# Substitutions in a minibinder against Transcription factor E

Target, Transcription factor E: MRVTSKIVEQVVSEASGEDVIPLIKYLKDKKNISEFKIAEKIKKEVNETRNMLYRLYEANLVSFIRKKDKKKGWYIYYWTFNPKRIKYLFYDLKRKRLDNLKSRLGREENNYFFICEDNCIRLDFEQATDFNFKCPECGKLVNQEDNAQKIKKIKDEIEKLKKELKKRSN

Starting minibinder: NSIKERKEKMRKILHKQIRQVMLNIIFDGYAIIKFEAKGTKNAKKLVKVLRKYMAEDFADLAKLRKKLKAVS

No experiment stands behind these structures or binding outcomes; all are predictions.

## Asn24Phe/Leu46Thr

With Asn24Phe/Leu46Thr, predicted binding was essentially unchanged. In the starting design, Asn24 on helix 1 hydrogen-bonded to the target's Arg50 and Tyr75 backbone, while Leu46 on helix 2 lay against the target's Tyr54, Tyr57 and Phe64. Neither replacement made a lasting contact, and the binder docked differently, so the tie said little about what the original arrangement tolerated. The starting design remained the template.

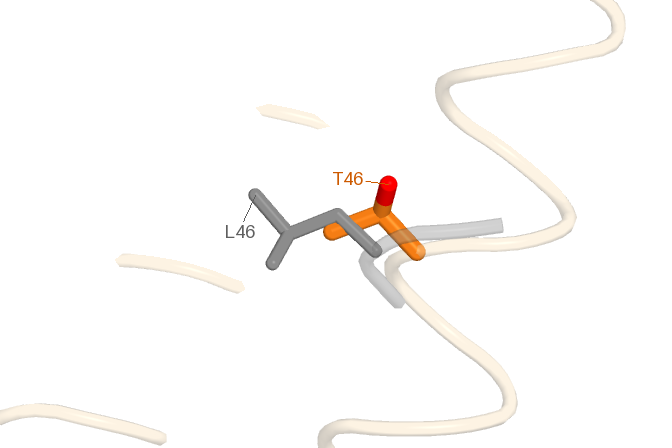
Leu46Thr, with the old binder laid onto the new pose: old side chain gray, new one orange, and no target residue (otherwise blue) near enough to draw. Throughout, dashed lines are the polar contacts of just the one model drawn; the text follows the consensus of the predictions, so the two can differ.

## Leu46Tyr/Val49Leu

The Leu46Tyr/Val49Leu mutant was expected to be a far weaker binder. Both original side chains had rested on target Phe64, and with both enlarged, the binder could not be placed reliably. Crowding at this aromatic patch was a plausible cause, though neither substitution could be blamed individually.

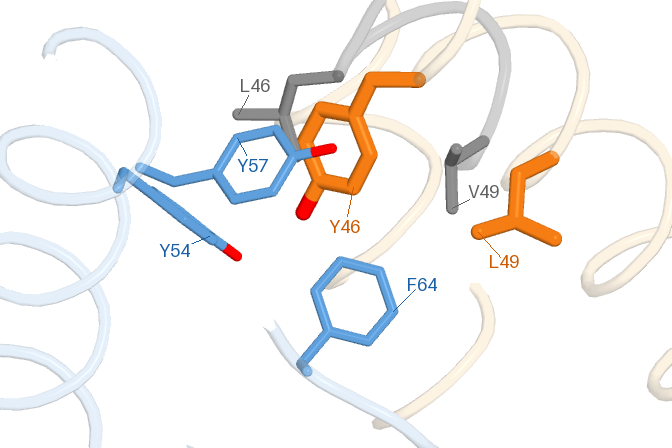
Leu46Tyr/Val49Leu with target Tyr54, Tyr57 and Phe64.

## Leu46Lys

Leu46Lys was predicted to diminish binding. The lysine still touched target Tyr57 and hydrogen-bonded to target Asn60, but gave up the other two aromatic rings.

The binder also shifted. Its Asp28 lost a salt bridge to target Arg50, and its Phe27 moved from the target's Asn47 and Arg50 to Tyr54. New contacts, from the binder's Leu23 backbone to target Arg50 and from its Asn24 to target Tyr77, apparently did not compensate.

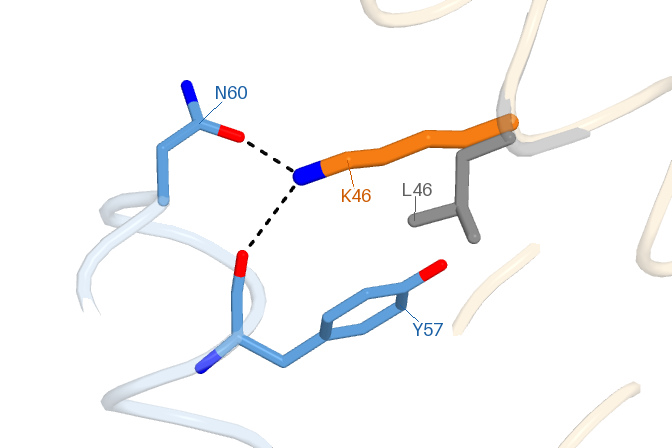
Leu46Lys with target Tyr57 and Asn60, the old binder laid onto the new pose.

## Leu46Val

With Leu46Val, predicted affinity fell sharply, and no dependable complex emerged. Valine is hydrophobic too, but it is shorter and branches next to the backbone. It probably could not span the target's Tyr54, Tyr57 and Phe64 as leucine had.

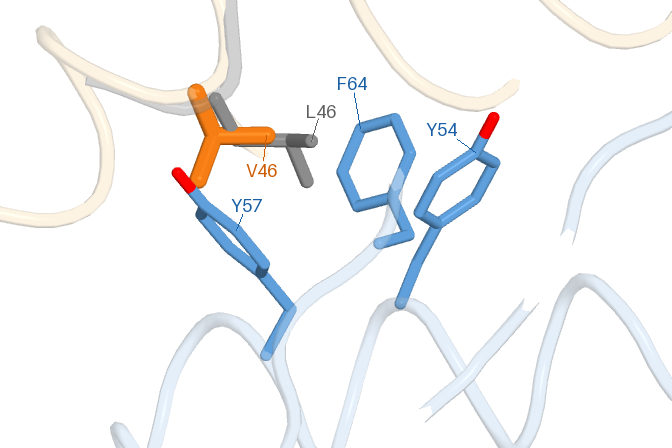
Leu46Val laid onto the template's pose, with target Tyr54, Tyr57 and Phe64.

## Lys38Tyr

The Lys38Tyr mutant ranked far lower than the template. Near the end of binder helix 1, Lys38 had leaned on target Glu58 and formed a salt bridge with it. The mutant's placement was uncertain, but losing that charge pair to a bulky neutral ring was a reasonable explanation.

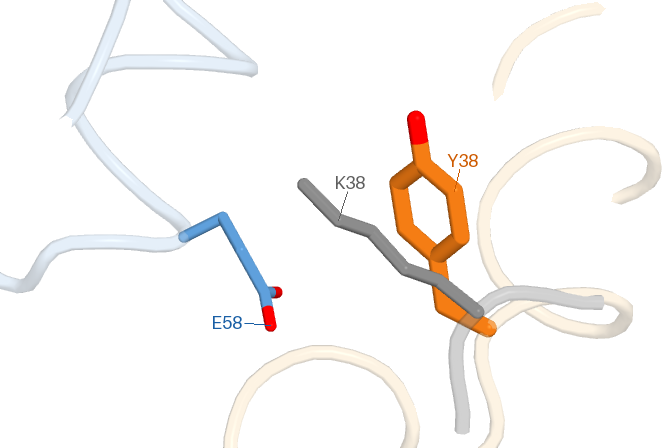
Lys38Tyr with target Glu58.

## Val21Leu

Val21Leu was predicted to diminish binding greatly. Val21, on binder helix 1, had only grazed target Trp74, yet the mutant had no well-defined docking. So marginal a contact did not explain so large a loss.

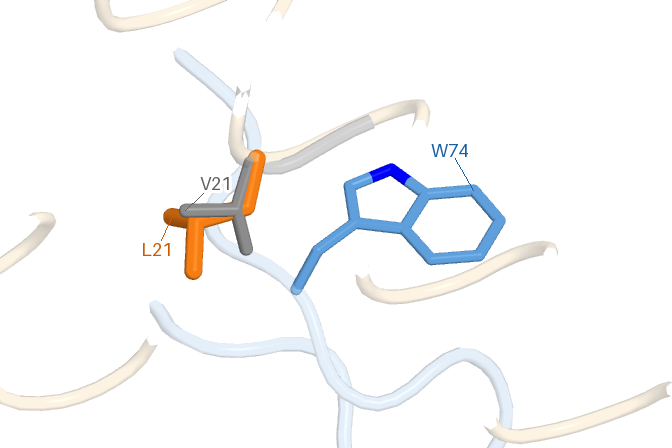
Val21Leu with target Trp74.

## Gln20Glu/Asp28Glu

For Gln20Glu/Asp28Glu, predicted binding was much reduced. On binder helix 1, Gln20 had lain against target Trp74, while Asp28 paired with target Arg50 and hydrogen-bonded to target Tyr54 and Tyr77. Such networks depend on geometry, so an extra methylene may have disrupted this one despite preserving the charge. A new charge beside the tryptophan could also have hurt; the modelled complex was too uncertain to tell.

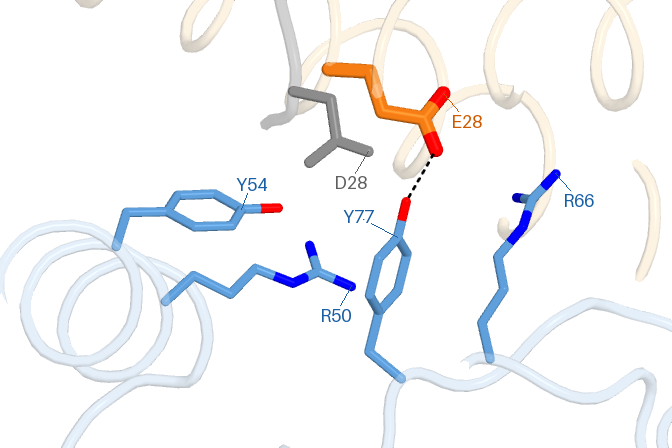
Asp28Glu with target Arg50, Tyr54, Arg66 and Tyr77.

## Asp28Val/Asn42Ala

Asp28Val/Asn42Ala was expected to give a much weaker binder, and it yielded no trustworthy arrangement. Valine could offer neither the aspartate's charge nor its hydrogen bonds. Alanine, at the start of binder helix 2, removed an amide that had bonded to the backbone of target Glu58. Either loss might have been responsible.

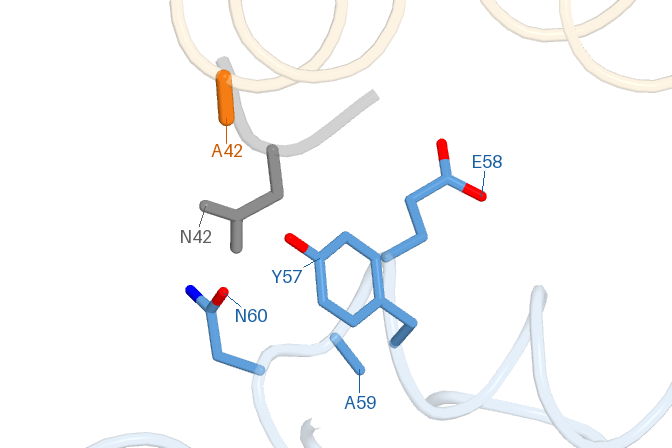
Asn42Ala with target Tyr57, Glu58, Ala59 and Asn60.

## Tyr53Asp/Lys66Arg

With Tyr53Asp/Lys66Arg, both on helix 2, predicted affinity fell steeply. Binder Tyr53 had nestled against the target's Phe64, Arg66 and Tyr77, whereas binder Lys66 had no persistent partner on the target. Losing the ring was therefore the likelier cause, although the substitutions were not separated and the mutant's position was unresolved.

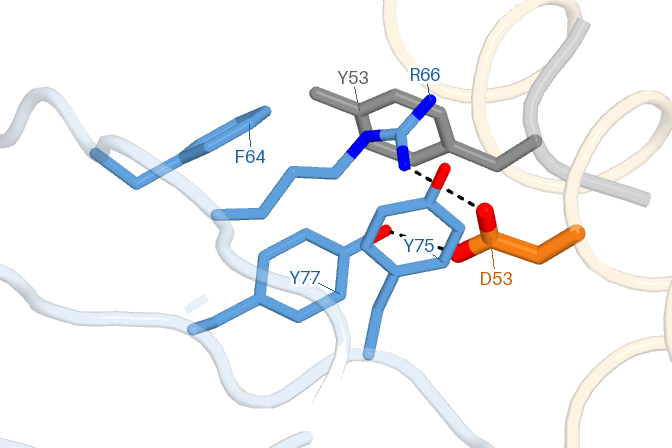
Tyr53Asp with target Phe64, Arg66, Tyr75 and Tyr77.

## Val49Ile

Val49Ile was predicted to boost binding, and this mutant became the template. The helix 2 side chain met target Phe64 both before and after, so no new partner accounted for the gain. Isoleucine keeps valine's branching and adds one carbon, which may have improved the local fit.

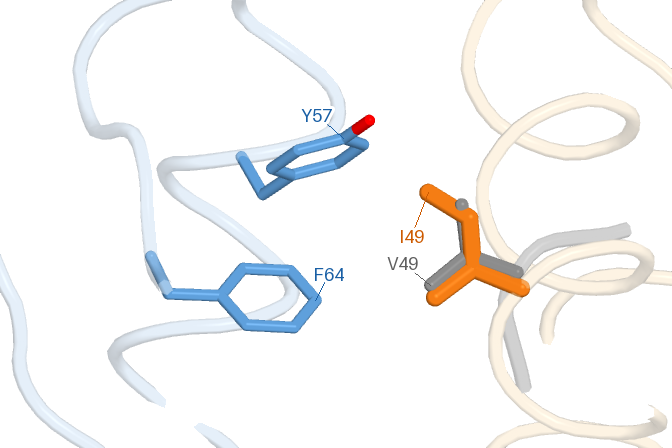
Val49Ile with target Tyr57 and Phe64.

## Phe35Leu/Asn42His

Phe35Leu/Asn42His ranked far lower than the Val49Ile template. Phe35, on binder helix 1, had covered the target's Tyr54, Arg55 and Glu58, and in this template binder Asn42 hydrogen-bonded to both the target's Asn60 and its Glu58 backbone. The mutant found no convincing placement. Leucine may have covered too little surface, or histidine may have fitted the amide's site poorly.

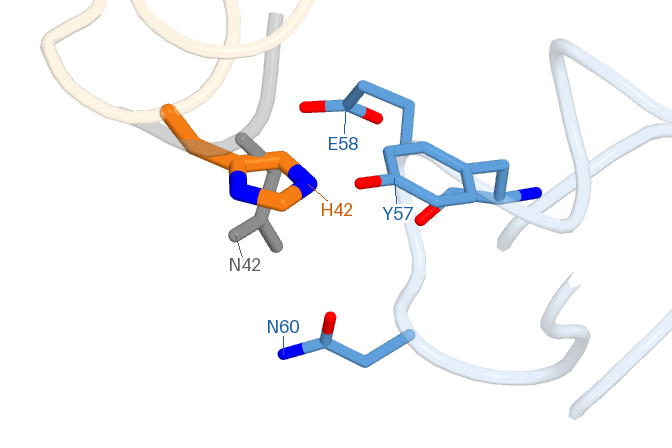
Asn42His laid onto the template's pose, with target Tyr57, Glu58 and Asn60.

## Asn24Phe

When Asn24Phe was made alone, predicted binding was greatly reduced. A phenyl ring could not replace the hydrogen bonds to the target's Arg50 and Tyr75 backbone, which presumably left the docking ill-defined. The same substitution had been tolerated alongside Leu46Thr, but on the earlier template and in a different binding mode.

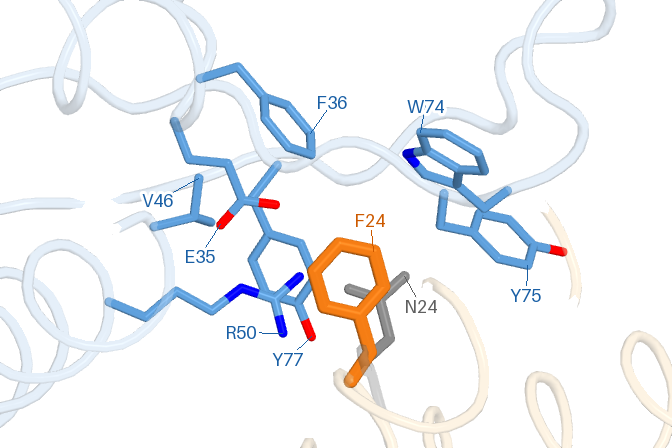
Asn24Phe with target Glu35, Phe36, Val46, Arg50, Trp74, Tyr75 and Tyr77.

## Phe27Met/Tyr53Phe

The Phe27Met/Tyr53Phe mutant was expected to be a stronger binder and became the template, with Val49Ile retained. On helix 1, Met27 lay against the target's Val46, Asn47 and Arg50, as phenylalanine had. Binder Phe53 kept its packing with target Phe64, Arg66 and Tyr77 and its backbone hydrogen bond to that arginine, suggesting that the hydroxyl was dispensable. Binder Ile49, meanwhile, lost contact with target Phe64.

A flexible methionine or a less polar ring may have settled better, but the contacts did not explain the gain, and neither substitution was tested alone.

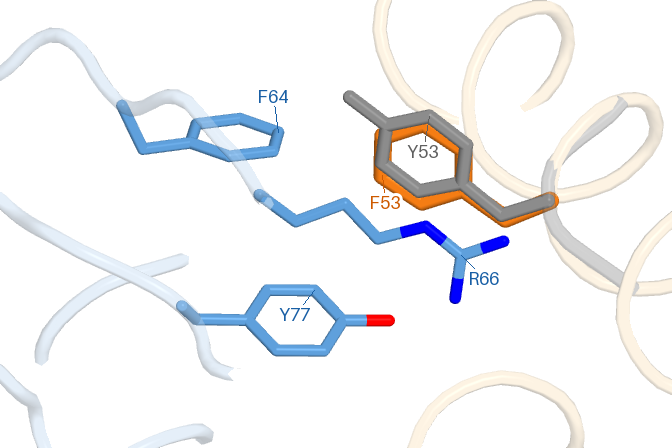
Tyr53Phe with target Phe64, Arg66 and Tyr77.

## Ala43Lys/Leu46Ile

With Ala43Lys/Leu46Ile, predicted affinity fell. On binder helix 2, Lys43 gained packing and a salt bridge with target Glu58, which alanine had scarcely reached. However, binder Asn42 lost its hold on that glutamate, Ile46 lacked leucine's contact with target Tyr54, and binder Phe35 parted from target Arg55. The new charge pair apparently did not repay these losses, and the template was kept.

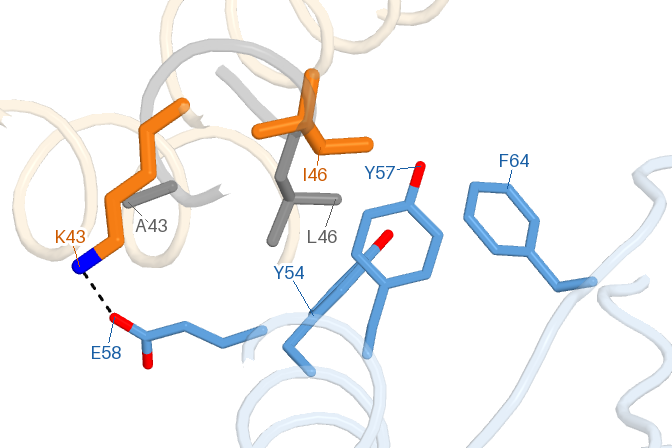
Ala43Lys/Leu46Ile with target Tyr54, Tyr57, Glu58 and Phe64.

## Gln20Met

Gln20Met left predicted binding about the same. Methionine preserved the contact with target Trp74 and also reached target Phe36, while binder Asp28 gained packing against target Tyr54. These extra contacts brought no evident benefit, and the substitution was not carried forward.

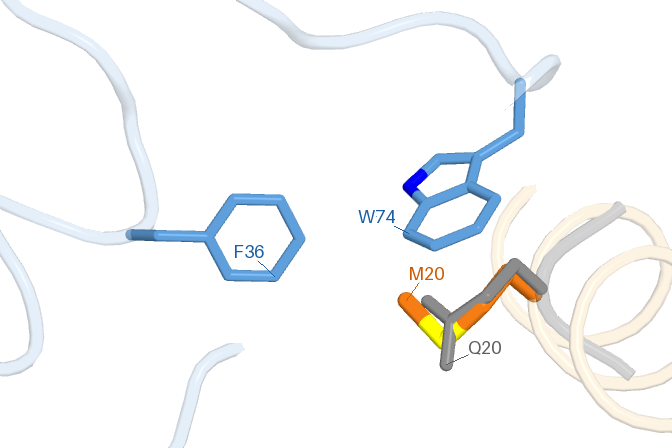
Gln20Met with target Phe36 and Trp74.

## The final design

The best design was Phe27Met/Val49Ile/Tyr53Phe, expected to be a far stronger binder than the starting one.

Final sequence: NSIKERKEKMRKILHKQIRQVMLNIIMDGYAIIKFEAKGTKNAKKLVKILRKFMAEDFADLAKLRKKLKAVS

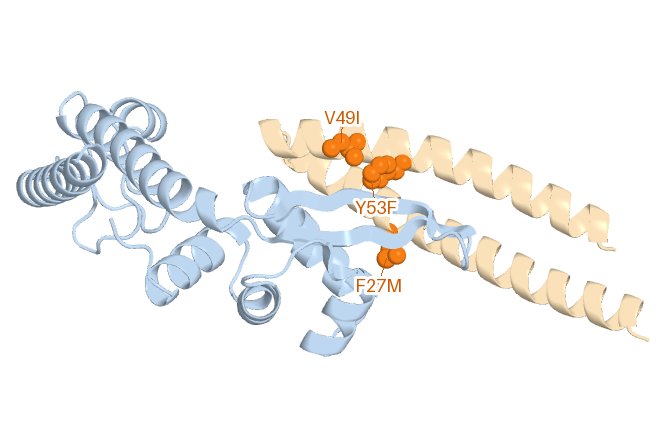
The final complex, with the target pale blue, the binder pale orange and the side chains from Phe27Met/Val49Ile/Tyr53Phe as orange spheres.

## What this target wants from a binder

The predictions favored closely fitted hydrophobic side chains over the target's Tyr54, Tyr57, Phe64 and Tyr77. The binder supplied Phe35, Leu46, Leu50 and an aromatic ring at 53. Isoleucine was preferred to valine at 49, and Met27 and Phe53 were favored as a pair.

Around this core, the favored designs kept short polar side chains: Asn24 for the target's Arg50 and Tyr75 backbone, Asp28 for its Arg50, Tyr54 and Tyr77, and Asn42 for its Glu58 backbone and Asn60. Binder Lys38 paired with target Glu58, binder Glu56 and Asp57 with target Arg66, and binder Asp60 with target Lys68, though those three binder acids were never varied. Binder position 20, against target Trp74, accepted glutamine or methionine.

In this binding mode, the predictions argued against replacing the binder's Leu46, even with a close relative, lengthening its Val21 to leucine, or putting aromatic rings at 24 or 38. Changes to its Asp28 or Asn42, and loss of the ring at 35 or 53, were also disfavored, though only tested in double mutants. Preserving shape and hydrogen-bond geometry appeared to matter more than adding contacts.